Nanobody substitutions against a bacterial DUF3291 protein

The target, a bacterial DUF3291 domain-containing protein: MSYISITGLKPKGIIGFFRFWRFAIPSFEQAKKAKGIQFCEVKRIQGHQCTLTVWESRDAMLDFMRSGVHLKAMKSFRRIATGRTFGYESESIPTWAEAFKLLQEKGKYY

The starting nanobody: QVQLVESGGGLVQAGGSLRLSCAASGISISYFSMAWYRQDPGKQRALVARIFDDGTIIYDDSVKGRFTISRDNAKNTVHLQMNSLKPEDTAVYYCNAIDSKSRKRYWGQGTQVTVSS

Backbone model:
Amino acid sequence: MSYISITGLKPKGIIGFFRFWRFAIPSFEQAKKAKGIQFCEVKRIQGHQCTLTVWESRDAMLDFMRSGVHLKAMKSFRRIATGRTFGYESESIPTWAEAFKLLQEKGKYY
Amino acid sequence: QVQLVESGGGLVQAGGSLRLSCAASGISISYFSMAWYRQDPGKQRALVARIFDDGTIIYDDSVKGRFTISRDNAKNTVHLQMNSLKPEDTAVYYCNAIDSKSRKRYWGQGTQVTVSS
Repeated sequence: MSYISITGLKPKGIIGFFRFWRFAIPSFEQAKKAKGIQFCEVKRIQGHQCTLTVWESRDAMLDFMRSGVHLKAMKSFRRIATGRTFGYESESIPTWAEAFKLLQEKGKYY
Repeated sequence: QVQLVESGGGLVQAGGSLRLSCAASGISISYFSMAWYRQDPGKQRALVARIFDDGTIIYDDSVKGRFTISRDNAKNTVHLQMNSLKPEDTAVYYCNAIDSKSRKRYWGQGTQVTVSS
């Protein structure tokens, strides 16, 4: 059973935008090589920088979230962006319309 | 209609080698993530190796150094070279494809690999 992770982040101001980009690129590049990754895509939707990742398991996703580059990015993202995240188990990879709707309806702020 | 057909499985003695092939039809695999999974009786399928459309490769730790995944986009095939086989490698092996644009997943019907002591 695959695990779907959806994140939507809105950078804070212009300084937040530049700092967001500095950390987001390395984290995204690490996700594309992460153990257990099946699918990774990004899209800007209504001012949110959204990420959709699909993993072999929830544990694979959590191992990535705890990794050095991603952990450093997560600590910085709280200061430079506001956002929501939602994850669930499914074999079906959502479209961006479905993913954004789930994020809006069920996403947890952090 | 998309179809993935595995071949190359069989019975082999421990320490031996097999080369699995997955022939795809109905799609061009050049834009797909291609993978091999294994399934043990009563268990969920587990990733063995994945090769992305950009050439990035991921292996399960248990097969690193022994197995090699490769793709031949011109022949529309994916291969798994399995060296230094062990009895614990015995399983049904499945070809998997993920279309990053349509988000559809495709599975082959599997090929049996049996490694005897």

The target's site spans a helix bearing Glu29, Lys32 and Lys33, strands bearing Gln38, Phe39 and Glu41, and loops that include Lys35, Ile37, Glu56 and Glu91 through Thr95. At the start, the nanobody's CDR2 faces target Ile37, Gln38 and Glu56, while CDR3 reaches target Phe39, Glu41, Glu91 and Ile93. Both chains are numbered sequentially, without an antibody numbering scheme.

Every structure and effect here comes from comparing computed models, and none is measured. Each candidate adds nanobody substitutions to the baseline, the best design up to that point.

1. Lys104Gln, in CDR3, shifts predicted binding downward. Neither side chain keeps steady contact with the target, so the contacts do not explain the loss. Lys104 stays.

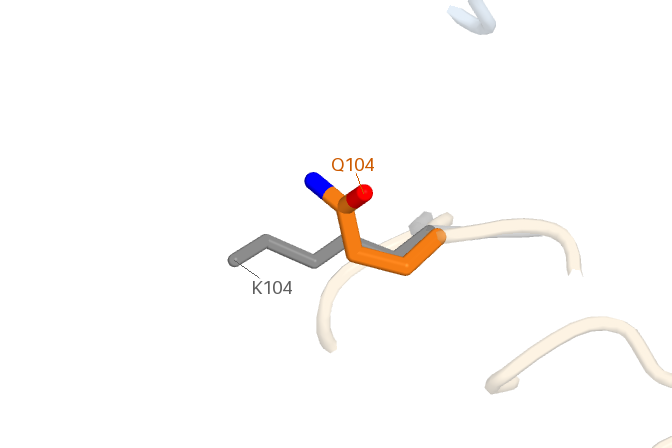
Lys104Gln, with the old side chain gray and the new one orange; target residues, blue in these close-ups, are too distant to be drawn. Dashes in these pictures mark polar contacts in a single prediction; the text follows the consensus of the predictions, so the two can differ.

2. Swapped into CDR2, Phe52Leu and Asp54Asn boost predicted binding and form the new baseline. Phe52 lay against target Ile37 and Gln38, whereas leucine meets target Lys32, which position 54 only grazes before and after. Nanobody Ser33 gains a hydrogen bond to the target's Gln38 backbone, and nanobody Thr56 and Ile98 meet target Lys33 and Gln38, respectively. A smaller residue at 52 may allow closer seating, but neither substitution is isolated.

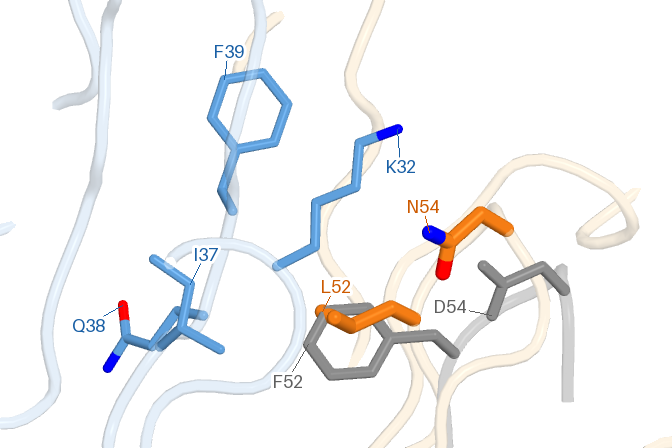
Phe52Leu and Asp54Asn beside target Lys32, Ile37, Gln38 and Phe39.

3. With Thr56Ser in CDR2, the modelled hold is firmer, and the substitution is kept. Threonine rested on target Lys33; serine only brushes target Lys32 and Lys33, while nanobody Leu52 gains contact with target Ile37. Dropping a methyl group perhaps lets the loop settle better.

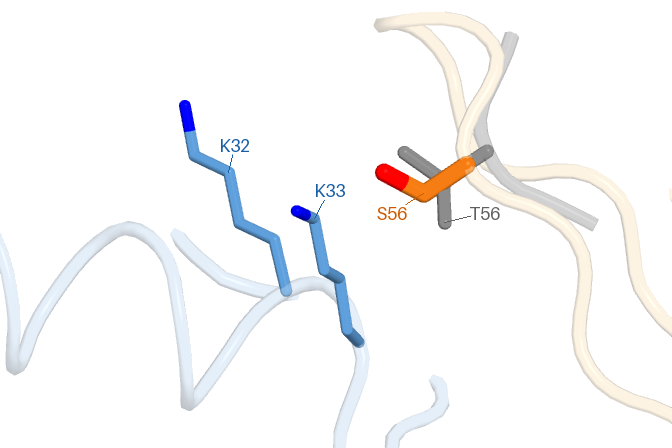
Thr56Ser beside target Lys32 and Lys33.

4. Arg50His, Leu52Glu, Ser100Trp and Arg103Asp leave predicted affinity greatly diminished, with no reliable placement on the target. In the baseline, Arg50 and Arg103 form salt bridges with target Glu56 and Glu41, Leu52 touches target Ile37, and Ser100 touches target Phe39. Losing both bridges and introducing acids near a glutamate and an isoleucine could each hurt. All four are dropped.

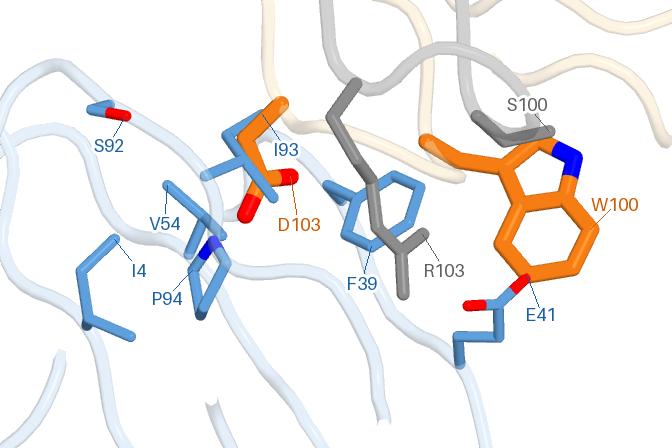
Arg103Asp and Ser100Trp, overlaid on the baseline complex, near target Phe39, Glu41 and Ile93.

5. For Asn54Asp with Arg105Phe, predicted binding falls steeply, and the model cannot settle on a complex. Asn54 only skimmed target Lys32, but CDR3's Arg105 paired with target Glu91 and hydrogen-bonded to its backbone and to target Ser2 and Gln38. Phenylalanine can supply none of those bonds, making it the likelier cause. The baseline stands.

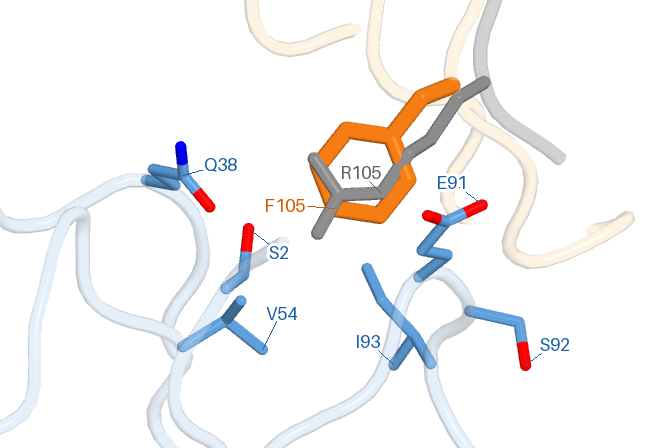
Arg105Phe among target Ser2, Gln38, Glu91 and Ile93.

6. Introducing Leu52Lys and Arg103Val severely impairs predicted binding, leaving the docking uncertain. Arg103 lies along target Phe39, Ile93 and Pro94 while bonding to target Glu41 and the Pro94 backbone. Valine lacks both that reach and the charge, and Lys52 brings a positive charge toward the target's lysines. Neither is kept.

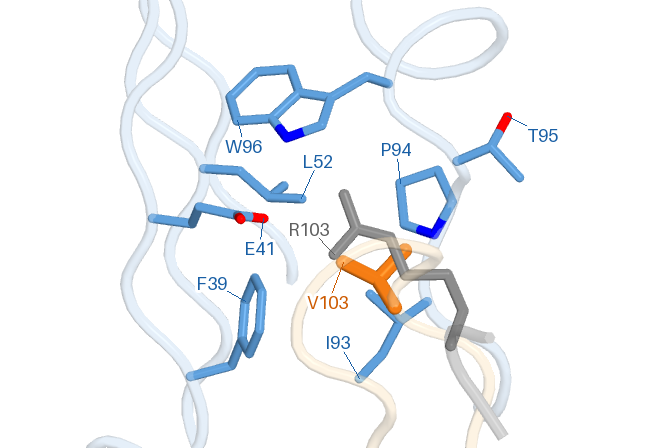
Arg103Val near target Phe39, Glu41, Ile93 and Pro94.

7. Against the baseline, the Leu52Lys and Ile58Leu candidate has a far looser predicted hold and no dependable arrangement, so it is discarded. Both original CDR2 residues touch target Ile37. Adding charge and changing the branching may spoil this greasy contact, even with the arginines intact.

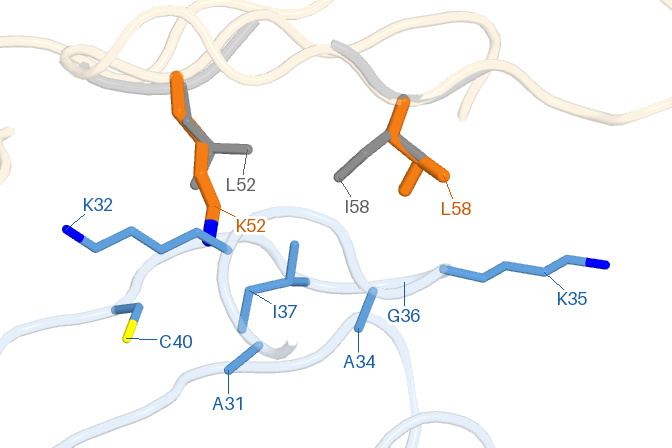
Ile58Leu and Leu52Lys, overlaid on the baseline complex, near target Lys32, Lys35 and Ile37.

8. With Ser33Asp, Ile58Leu, Ile98Leu and Arg103Tyr, expected affinity is much reduced and no convincing complex emerges. Aspartate cannot donate Ser33's hydrogen bond to the target's Gln38 backbone, and tyrosine cannot form a salt bridge with target Glu41. The leucines also reshape side chains that met target Ile37 and Gln38. Any of these could matter, and none is retained.

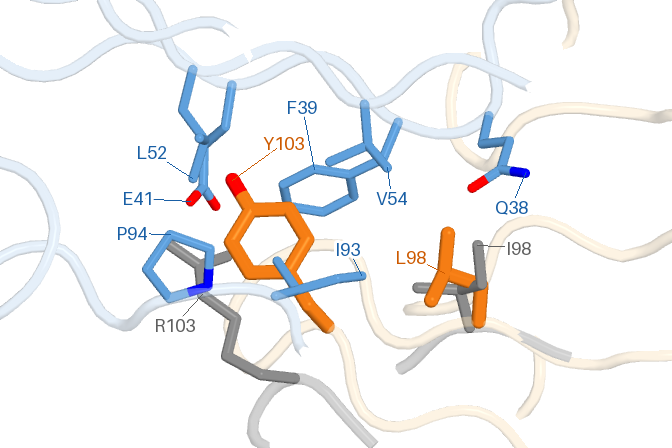
Arg103Tyr and Ile98Leu, overlaid on the baseline complex, near target Gln38, Phe39 and Glu41.

9. Asp53Ile, in CDR2, moves predicted binding in no clear direction. Aspartate had no lasting contact, isoleucine just reaches target Phe39, and nanobody Leu52 trades target Ile37 for Lys32. This peripheral position seems tolerant, but the baseline is unchanged.

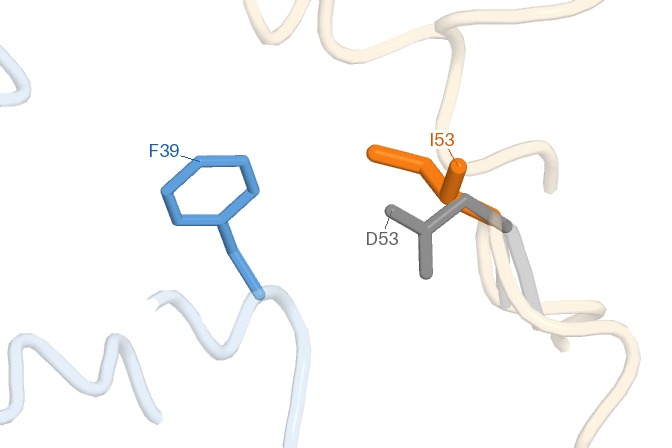
Asp53Ile beside target Phe39.

10. Placed in the baseline, Asn54Asp and Arg103Gln sharply weaken predicted binding, and the nanobody's position becomes unclear. Position 54 had only a marginal contact with target Lys32. Glutamine is shorter than arginine and neutral, so losing the bridge to target Glu41 is a plausible cause. Both are set aside.

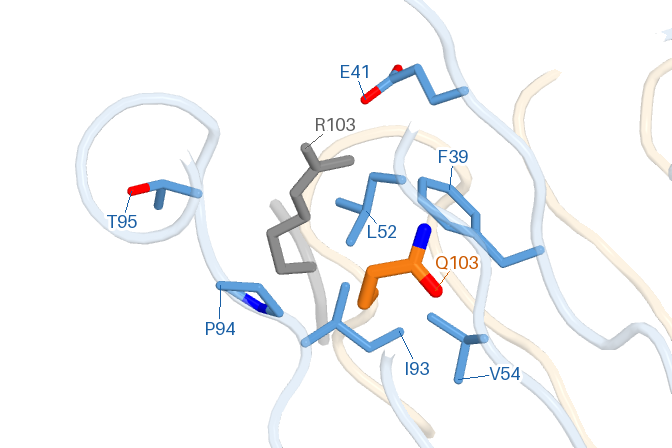
Arg103Gln, overlaid on the baseline complex, near target Phe39, Glu41 and Pro94.

11. The candidate carrying Tyr31Phe, Asn54Tyr, Ser100Ala and Arg105Phe has a looser modelled hold and is not adopted. Position 31 remains out of contact, and Ala100 touches target Phe39 as serine did. Tyr54 leans on target Lys32 and hydrogen-bonds to its backbone, and nanobody Tyr37 gains a bond to target Gln38. However, Phe105 lies against target Glu91, Ser92 and Ile93 without arginine's polar bonds, and nanobody Arg103 loses its packing against target Pro94. The losses apparently outweigh the gains.

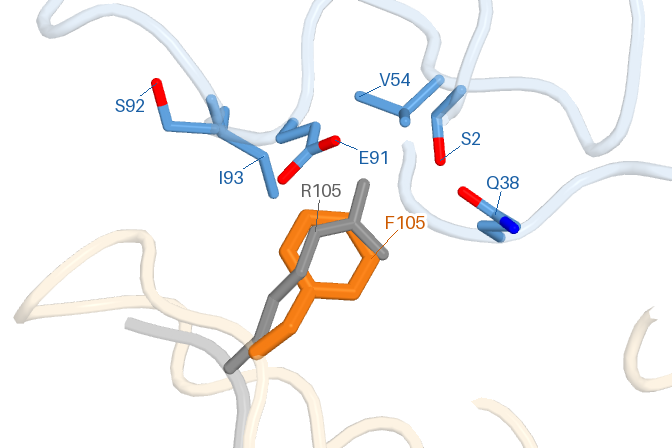
Arg105Phe near target Gln38, Glu91, Ser92 and Ile93.

12. Under Arg50Tyr and Arg105Asp, predicted affinity is heavily diminished, with no trustworthy binding geometry. The salt bridges from these positions to target Glu56 and Glu91 are no longer possible, and Asp105 would probably repel Glu91. Both arginines stay.

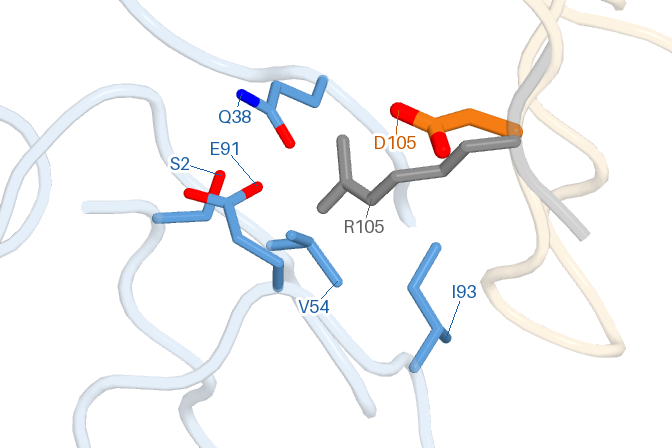
Arg105Asp, overlaid on the baseline complex, near target Ser2, Gln38 and Glu91.

13. Ser33Asn with Arg105His sends predicted binding far downward, and the placement is unresolved. Asparagine in CDR1 may not fit where serine bonds to the target's Gln38 backbone. Histidine, short and mostly neutral, is unlikely to link target Ser2, Gln38 and Glu91 as arginine does. Neither carries forward.

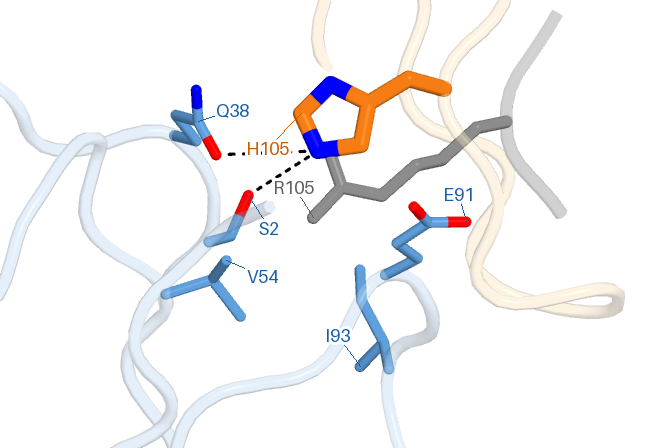
Arg105His near target Ser2, Gln38 and Glu91.

14. Applied together, Leu52Phe, Asn54Asp, Ser56Thr and Asp99Asn badly impair predicted binding and yield no well-defined complex. The first three restore the starting CDR2, undoing the earlier gains beside target Lys32, Lys33 and Ile37. Asp99 has no steady target contact, and its share in the loss is unknown. The baseline holds.

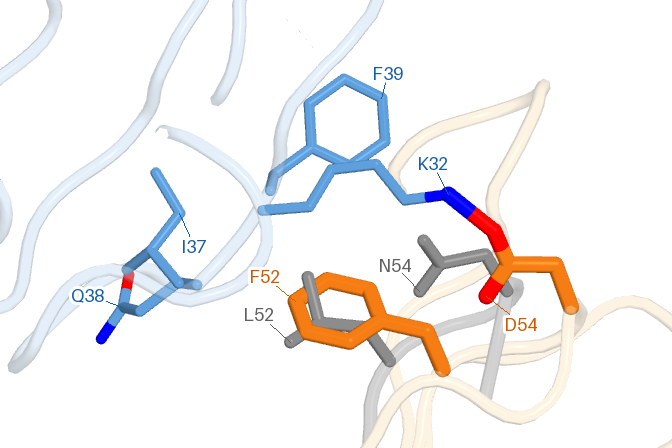
Leu52Phe and Asn54Asp near target Lys32, Ile37 and Gln38.

15. With Asp53Ile, Asn54Asp, Ile58Val and Ser100Ala, the predicted hold is firmer, and this becomes the baseline. Asp54 forms a salt bridge with target Lys32, despite nearby target Glu29, which suggests it was not the sole problem in earlier combinations. Position 58 shifts from target Ile37 to Lys33, and nanobody Leu52 from Ile37 to Lys32. Ile53 grazes target Phe39, Ala100 keeps contact with it, and nanobody Ile98 adds target Phe39 and Ile93. The credit cannot be divided among the four.

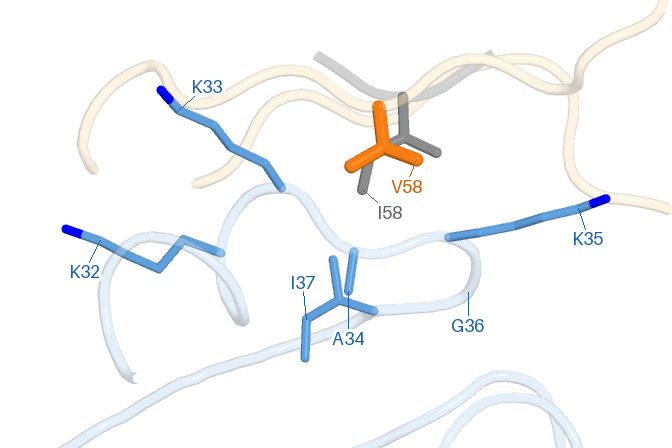
Ile58Val beside target Lys32, Lys33 and Ile37.

16. Arg105Phe, on its own, lowers computed affinity and is rejected. The ring still touches target Ile93 but gives up the bonds to target Ser2, Gln38 and Glu91. Nanobody Arg50 also loses its bonds to target Glu56 and the Ile37 backbone, and nanobody Ile98 leaves target Ile93. Arg105 thus appears to steady the wider interface.

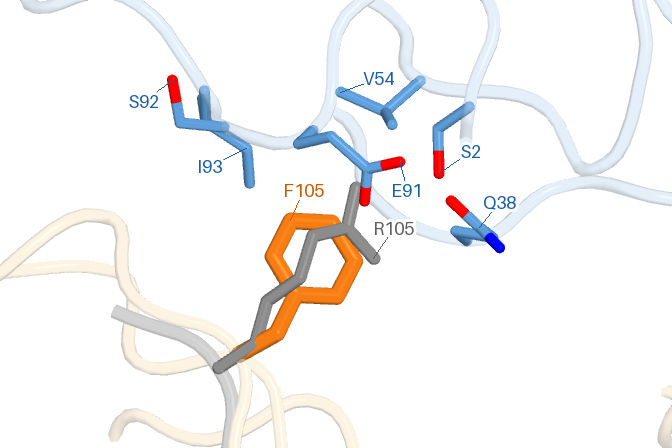
Arg105Phe among target Ser2, Gln38, Glu91 and Ile93.

17. Tyr31Phe, in CDR1, leaves predicted binding about level. Neither ring makes steady contact with the target, so the hydroxyl seems dispensable. The baseline keeps tyrosine.

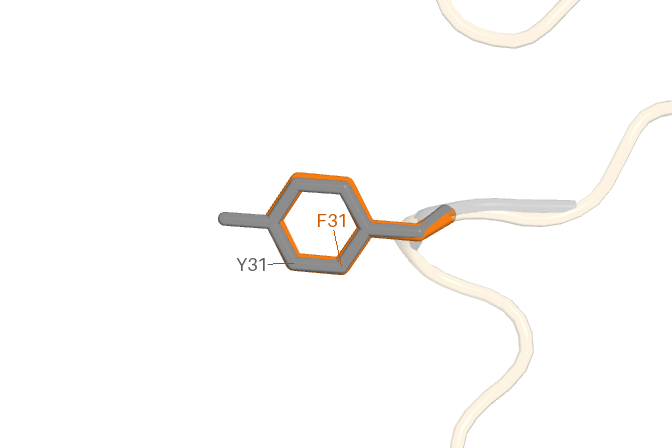
Tyr31Phe, with no target residue near enough to draw.

18. Swapped into the present baseline, Lys104Gln does not appreciably alter predicted binding and is not kept. Again neither residue engages the target. Its earlier cost may depend on the surrounding sequence, though the contacts do not show how.

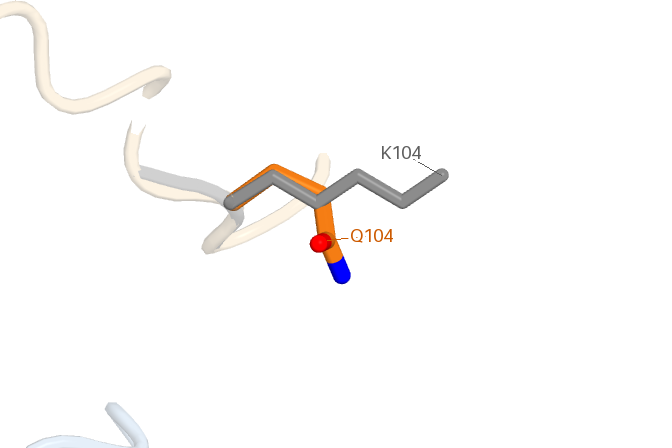
Lys104Gln, with no target residue near enough to draw.

Candidate 15 is the best overall, with a confidently modelled interface and far better predicted binding than the start. It carries Phe52Leu, Asp53Ile, Thr56Ser, Ile58Val and Ser100Ala, with position 54 back at aspartate.

Its sequence: QVQLVESGGGLVQAGGSLRLSCAASGISISYFSMAWYRQDPGKQRALVARILIDGSIVYDDSVKGRFTISRDNAKNTVHLQMNSLKPEDTAVYYCNAIDAKSRKRYWGQGTQVTVSS

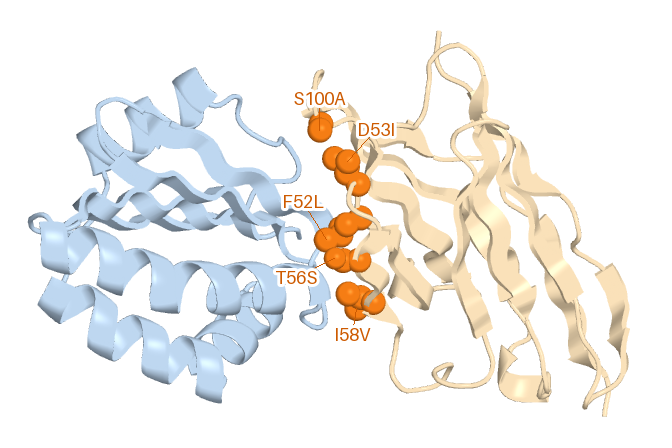
The final complex, with the target pale blue, the nanobody pale orange and side chains that differ from the start as orange spheres.

The predictions favor a nanobody with arginines at 50, 103 and 105, facing target Glu56, Glu41 and Glu91 and laying their long side chains against neighboring residues. Only Arg105 is tested alone, but every candidate replacing any of them fares worse. In the framework, nanobody Tyr37 bonds to target Glu56 and nanobody Asp61 to target Lys35, although neither is varied.

Toward the target's Lys32 and Lys33, the models favor compact CDR2 residues, Leu52, Ser56 and Val58, with Asp54 offering a complementary charge. Around target Gln38, Phe39 and Ile93, they favor the nanobody's small hydrogen-bond donor Ser33 and its nonpolar Ile98 and Ala100. They disfavor removing or reversing the arginine charges and, on evidence from combinations only, placing a charge at 52, leucine at 58 or a larger residue at 33.